# Tuning a nanobody against a VOC domain-containing protein

The target is a bacterial VOC domain-containing protein.

Target sequence: MKIEHIALWTKDIERLKGFYIKYFDATANLKYENKTKRFESYFLSFDSGCRLEIMQKSSIPDNKNDSIEEYIGLIHFAISVGEKGAVDSLTELLRSDGYTIISEPRTTGDGYYESVVLDPDENRIEITI

Starting nanobody, numbered sequentially along the chain: QLQLVESGGGLVQPGGSLRLSCEASGFLYILMMIYWYRQAPGKQRELVAFILSWGLAFYADSVKGRFTISRDNAKNTVYLQMNSLRPEDTAIYYCAKRNNDSRSLDKYWGKGTPVTVSS

Every structure here, and every gain, loss or tie, is computed rather than measured.

## Round 1: M32R/S53L

The binder's M32, in CDR1, only grazes target D25 and D47. S53, in CDR2, hydrogen-bonds to target D25 through both backbone and side chain. What does M32R/S53L do to the predicted strength of the complex?

Prediction: It strengthens it greatly, and this variant becomes the template, the best design so far, on which further mutations are made. R32 hydrogen-bonds to target T27 and the backbone of D25, S45 and F46, and lies against D47. L53 keeps only its backbone bond, while binder M33 gains one to D25 and W54 loses contacts with target I21 and K22. Arginine's long, positive side chain plausibly suits this oxygen-rich patch, though either mutation could contribute.

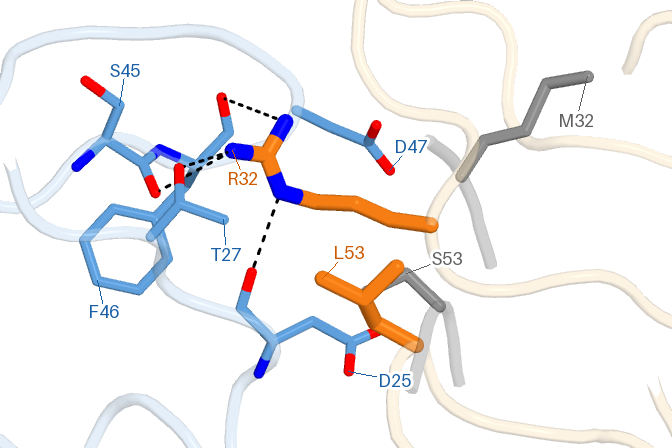
M32R/S53L beside target D25, T27, S45, F46 and D47, with old side chains gray, new ones orange and target residues blue. Throughout, dashed lines are the polar contacts of just the one model drawn; the text counts only contacts that most of the models share.

## Round 2: Y35T/L105F

Y35, in CDR1, hydrogen-bonds to the backbone of target V81 and rests on E83. L105, in CDR3, touches target I129. Would you expect Y35T/L105F to loosen the binder's modelled hold?

Prediction: Yes, it loosens, so the template stays. T35 hardly reaches E83 and loses the V81 bond. F105 still meets I129, but binder K107 loses its bond to the backbone of target G82. Threonine may be too short to stand in for tyrosine, although the bulkier F105 could share the blame.

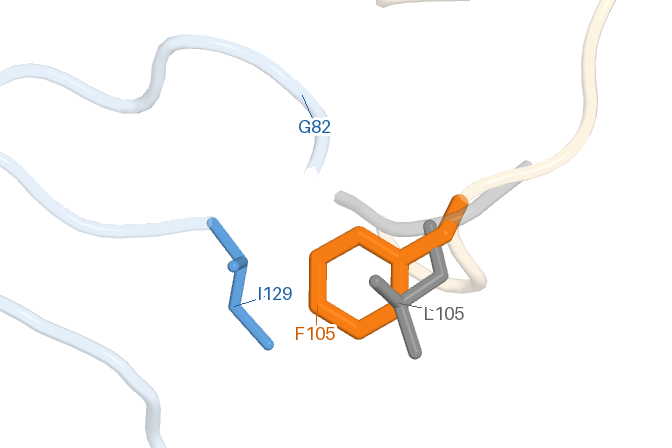
L105F beside target G82 and I129.

## Round 3: M33L/L52N/W54L

The backbone of M33, in CDR1, bonds to target D25. In CDR2, L52 lies against D25, and W54 brushes target I21 and D25. Is M33L/L52N/W54L tolerated without loss of predicted affinity?

Prediction: No, much affinity is lost, and the mutations are dropped. The variant cannot be placed reliably on the target, so there are no new contacts to interpret. Losing nonpolar surface in CDR2 is one possible cause.

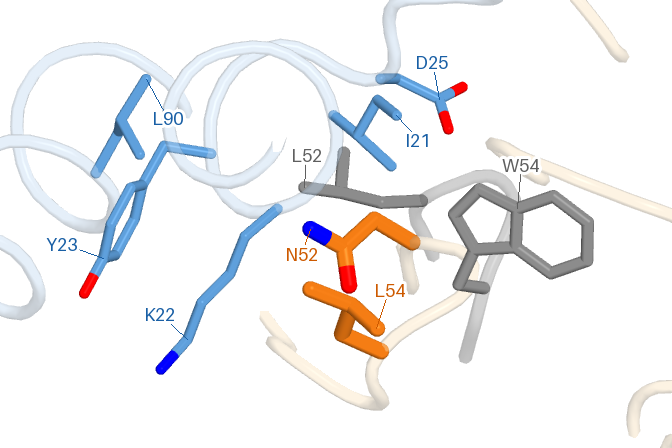
L52N/W54L with target I21, K22, Y23, D25 and L90.

## Round 4: L53S/R98N/L105Y

Binder L53 bonds to target D25 through its backbone. In CDR3, R98 hydrogen-bonds to target S80, and L105 touches target I129. Suppose someone swapped in L53S/R98N/L105Y. Would that be an upgrade for predicted binding?

Prediction: No, a downgrade, and the template stands. S53 regains its side-chain bond to D25 and Y105 stays on I129, but N98 loses S80. Binder W54 recovers its bond to target I21, while R32 gives up its bond to target S45. The shift around R32 may matter, but no single mutation can be blamed.

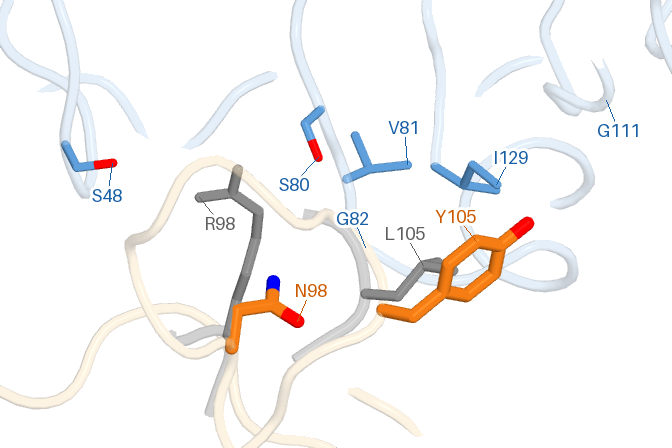
R98N/L105Y with target S48, S80, V81, G82 and I129.

## Round 5: F58L

F58, in CDR2, sits against S89, L90 and L93 on a target helix. Rank F58L against the template: which is expected to bind more strongly?

Prediction: The variant appears stronger and becomes the template. L58 touches the same helix residues. Binder L56 now reaches target Y23 and binder L105 reaches target G82, although R32 loses its bonds to target S45 and F46. The smaller leucine probably fits this largely nonpolar helix face better than a rigid ring, letting its neighbours settle in.

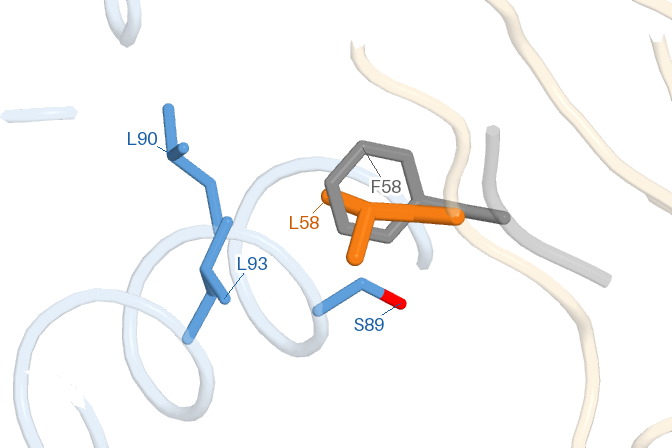
F58L beside target S89, L90 and L93.

## Round 6: L52K

L52, in CDR2, now nestles against target Y23 and D25. What does L52K do to the computed strength of the complex?

Prediction: It weakens it severely, and leucine is retained. No dependable bound arrangement emerges. A lysine near an aspartate looks attractive on paper, but this site probably needs nonpolar packing against Y23, and partly burying a charge is costly. The result also makes L52N a suspect in round 3.

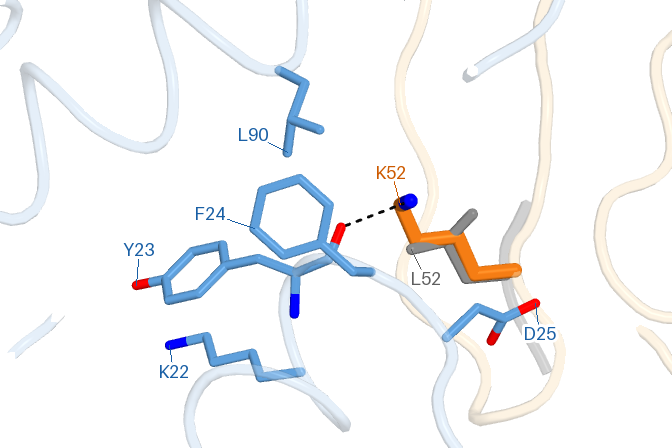
L52K with target K22, Y23, F24, D25 and L90.

## Round 7: L28T/W54A/N100P

L28, in CDR1, has no lasting contact with the target, and W54, in CDR2, leans on target I21. N100, in CDR3, hydrogen-bonds to target D47 and touches both D47 and S48. Would you expect L28T/W54A/N100P to loosen the modelled hold?

Prediction: No, it tightens it, and all three mutations enter the template. P100 rests on D47 and bonds to S48 through its backbone. A54 only skims I21, and T28 still makes no steady contact. Proline may stiffen CDR3 in a useful shape, but the contacts do not reveal which mutation brings the gain.

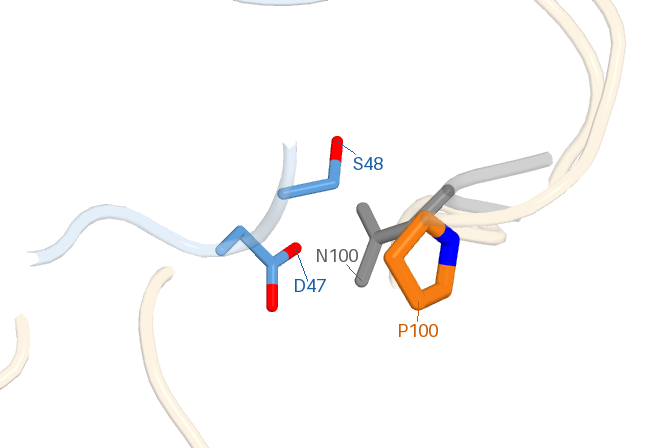
N100P beside target D47 and S48.

## Round 8: M33R/L53Q

Binder M33 and L53 both use their backbones to hydrogen-bond to D25, in a target loop. Is M33R/L53Q tolerated without loss of computed affinity?

Prediction: No, affinity falls sharply, and the template is kept. R33 forms salt bridges with target D25 and D47, Q53 bonds to target T27, and the backbone bonds survive. However, binder K97 loses its salt bridge to D47, and P100 no longer rests there. R33 may be competing with CDR3 for that aspartate, a reminder that new contacts can come at the expense of existing ones.

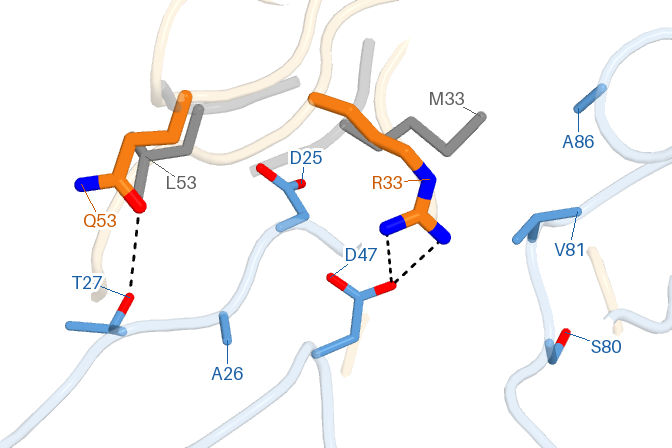
M33R/L53Q with target D25, A26, T27 and D47.

## Round 9: R32G/L52F/R98L

Binder R32 bonds to target T27 and the backbone of D25 and S45. L52 touches target Y23 and D25, while R98 bonds to target S80 and lies over G82. Suppose someone swapped in R32G/L52F/R98L. Would predicted binding get an upgrade?

Prediction: No, a steep downgrade, so nothing carries forward. G32 scarcely meets D25, L98 keeps only G82, and binder M33 loses its backbone bond. F52 does add a contact with target F24. Removing the arginine network at position 32 is a likely cause, though the other mutations may add to the damage.

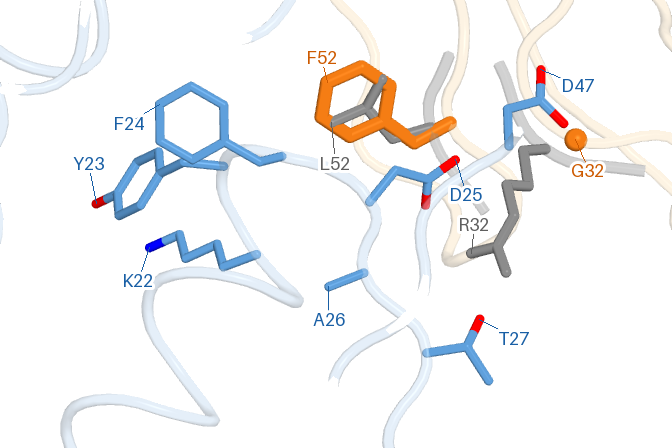
R32G/L52F with target Y23, F24, D25, T27 and D47.

## Round 10: R32L/M33Y/F50R

Binder R32 spans the target loops carrying D25 and S45, and M33 bonds to D25 through its backbone. F50, in CDR2, sits on A86 of a target helix. Rank R32L/M33Y/F50R against the template: which is predicted to bind more strongly?

Prediction: The template, by a wide margin, and it stays. The variant docks differently. L32 has no stable partner, Y33 lies on target D25 and T27 and bonds to the A26 backbone, and R50 forms salt bridges with target D25 and D47. Moving the positive charge from position 32 to 50 may draw the binder into a poorer orientation.

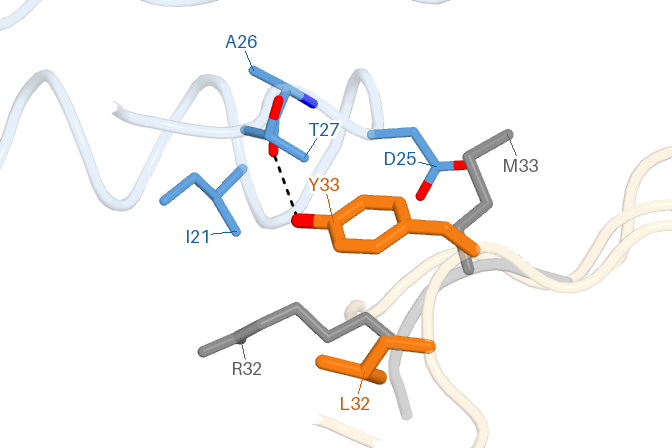
R32L/M33Y with target I21, D25, A26 and T27, the template superimposed on the variant's pose.

## Round 11: I30T

I30, in CDR1, makes only glancing contact with target T27. What does I30T do to the modelled strength of the complex?

Prediction: Nothing notable, and the template keeps isoleucine. T30 has no persistent contact with the target. This position seems to lie at the rim of the interface, where a smaller, more polar side chain has little to lose.

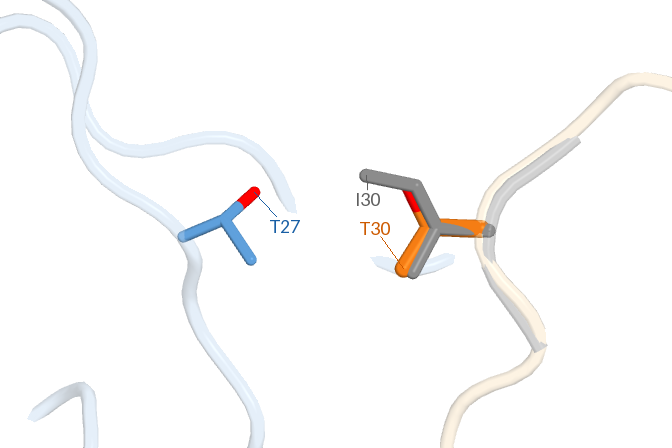
I30T beside target T27.

## Round 12: R32K/L105I

Binder R32 hydrogen-bonds to target D25, T27 and S45 and lies along F46 and D47. L105, in CDR3, touches target G82 and I129. Would you expect R32K/L105I to loosen the computed hold?

Prediction: No, the hold is about the same, and the template is unchanged. K32 preserves the hydrogen bonds while giving up contact with D47, and I105 keeps I129 but not G82. Lysine, another long, positive hydrogen-bond donor, apparently does most of arginine's job.

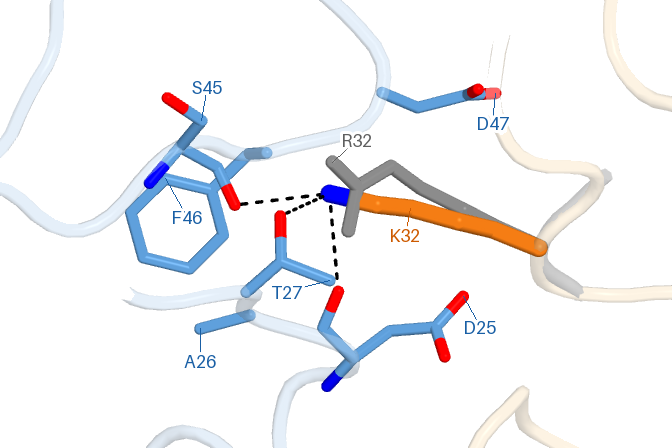
R32K with target D25, T27, S45, F46 and D47.

## Round 13: L58F/D101R

Binder L58 lies against target S89, L90 and L93, while D101, in CDR3, has no steady partner on the target. Is L58F/D101R tolerated without loss of predicted affinity?

Prediction: No, affinity is lost, and both mutations are set aside. F58 meets the same helix residues and R101 finds no partner, so the contacts alone do not explain the drop. Since L58F undoes the favourable mutation of round 5, the ring is the likelier cause, though the charge reversal may also count.

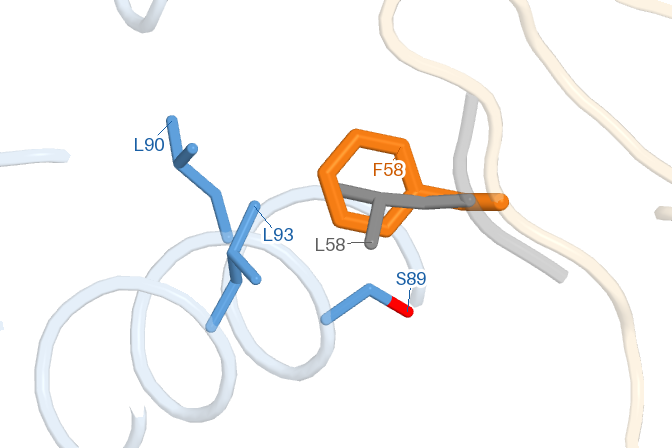
L58F beside target S89, L90 and L93.

## Round 14: L52G/R98L

Binder L52 presses on target Y23 and D25. R98 hydrogen-bonds to the side chain and backbone of target S80 and touches G82. Suppose someone swapped in L52G/R98L. Would that be an upgrade for modelled binding?

Prediction: No, a major downgrade, and the template remains. G52 loses Y23 and hardly reaches D25, while L98 keeps G82 but cannot bond to S80 with its side chain. Binder R32 also stops packing against D25. Glycine probably leaves a gap where leucine sat, in keeping with the sensitivity of position 52 in round 6, but R98L may contribute.

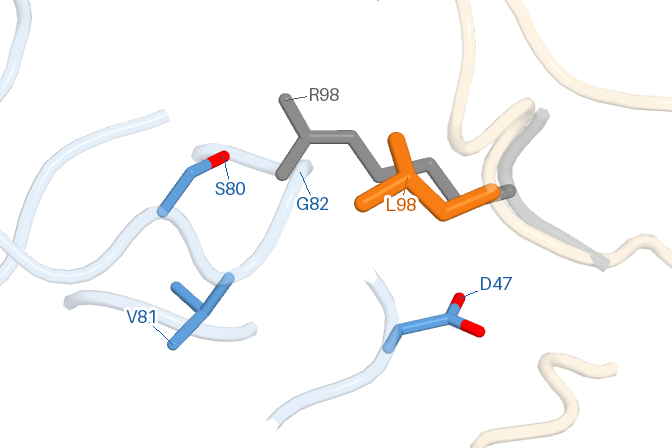
R98L with target D47, S80, V81 and G82.

## Round 15: R32Y/M33K/F50L

Binder R32 bonds to target D25, T27 and S45, the M33 backbone bonds to D25, and F50 covers target A86. Rank R32Y/M33K/F50L against the template: which is expected to bind more strongly?

Prediction: The template binds far more strongly and is retained. The variant has no trustworthy docked position, so any explanation is tentative. Tyrosine lacks the charge shared by arginine and lysine at position 32, and K33 might disturb the acidic patch as R33 seemed to.

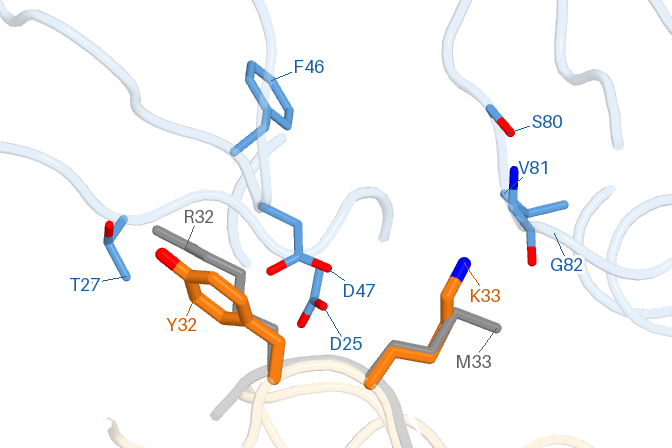
R32Y/M33K with target D25, T27, F46 and D47, the variant superimposed on the template's pose.

## Round 16: Y29F/R98G/L105G

Y29, in CDR1, makes no regular contact with the target. In CDR3, R98 bonds to target S80 and touches G82, and L105 touches target G82 and I129. What does Y29F/R98G/L105G do to the predicted strength of the complex?

Prediction: Nothing notable, so the template stays. F29 remains unengaged and the glycines make only faint contact. Meanwhile, binder D101 gains a hydrogen bond to target S48 as P100 loses its own, and Y35 settles against target E83. These adjustments may compensate, or the deleted side chains may contribute little. Either way, losing the S80 bonds seems insufficient to explain rounds 4, 9 and 14.

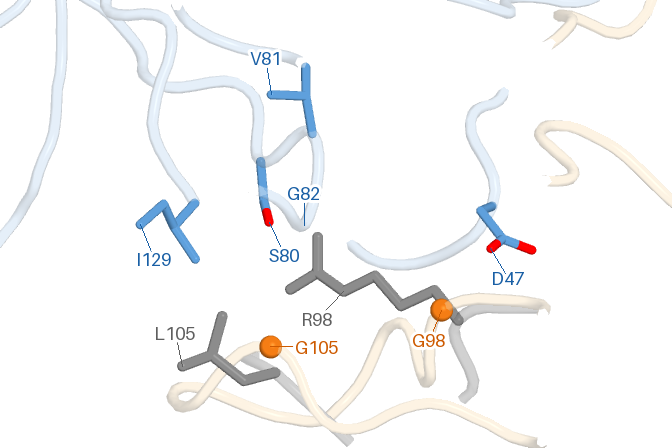
R98G/L105G with target D47, S80, V81, G82 and I129.

## Round 17: L53K/P100H

Binder L53 bonds to target D25 through its backbone. P100 rests on target D47, and its backbone bonds to S48. Would you expect L53K/P100H to loosen the modelled hold?

Prediction: Yes, it loosens, and neither mutation is kept. K53 retains the backbone bond but gains no salt bridge. H100 has no steady contact, and binder K97 loses its salt bridge to D47. As in round 8, the decline may come from CDR3 disengaging from that aspartate, although both rounds also replace L53.

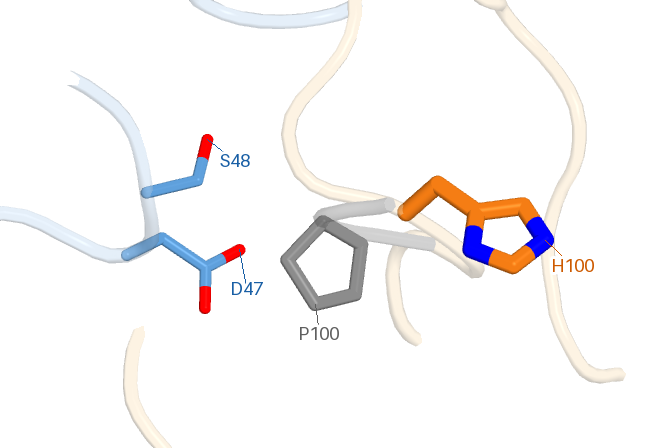
P100H beside target D47 and S48.

## Round 18: R32G

Binder R32 hydrogen-bonds to target T27 and the backbone of D25 and S45, and also lies against F46 and D47. Is R32G by itself tolerated without loss of computed affinity?

Prediction: No, the loss is large, and arginine stays. G32 just brushes D25. Binder R98 trades its bond to the side chain of target S80 for a salt bridge with D47, which evidently does not compensate. This lone mutation ties the effect to position 32, probably because its long side chain links neighbouring target loops.

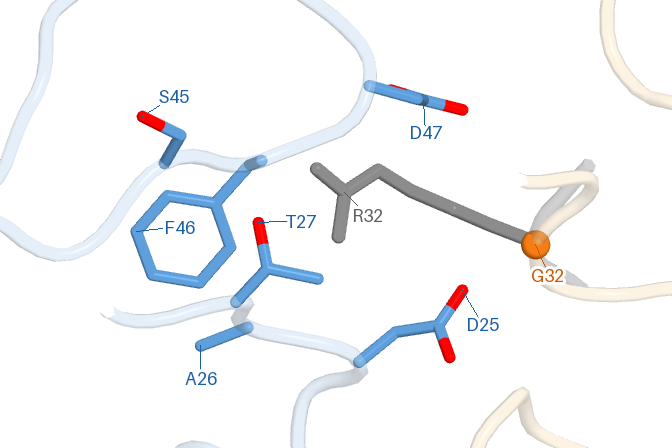
R32G with target D25, T27, S45, F46 and D47.

## The best design and what the target wants

The best design is the template from round 7, carrying L28T/M32R/S53L/W54A/F58L/N100P. It is predicted to bind far better than the start, and its interface is modelled with confidence.

Final sequence: QLQLVESGGGLVQPGGSLRLSCEASGFTYILRMIYWYRQAPGKQRELVAFILLAGLALYADSVKGRFTISRDNAKNTVYLQMNSLRPEDTAIYYCAKRNPDSRSLDKYWGKGTPVTVSS

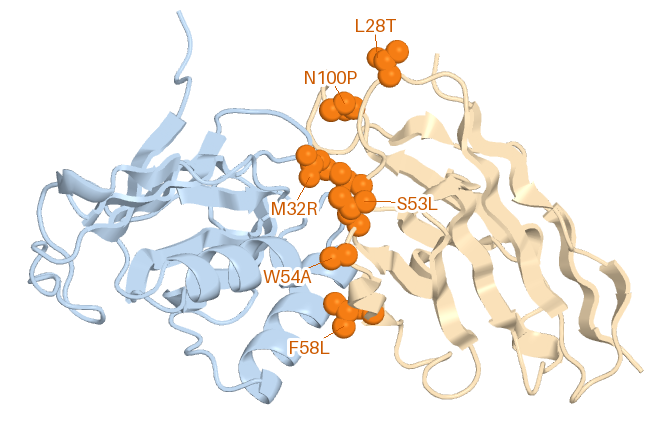
The whole final complex, with the target pale blue, the binder pale orange and side chains that differ from the start as orange spheres.

The predictions favor a long, positive hydrogen-bond donor at binder position 32, reaching the target's D25 and T27 on one loop and S45 to D47 on another. Arginine serves, and lysine appears comparable. They also favor leucine at position 52, against target Y23 and D25, and leucine over phenylalanine at 58, against the target helix at S89, L90 and L93. Single mutations support the importance of all three positions.

With less certainty, because the mutations came in groups, the predictions favor keeping binder M33, F50 and L53, along with Y35 for its reach to the backbone of target V81. The same goes for P100 and an undisturbed K97 salt bridge at target D47. Binder positions 28, 29, 30, 54, 98 and 105 each accept at least one substitution without an overall predicted loss.

The changes to avoid are stripping the side chain from position 32, putting lysine or probably other polar or tiny residues at 52, and adding positive charge merely because the target has aspartates nearby. Every variant with a new positive residue at 33, 50, 52, 53 or 101 is predicted to bind worse, even where new salt bridges form.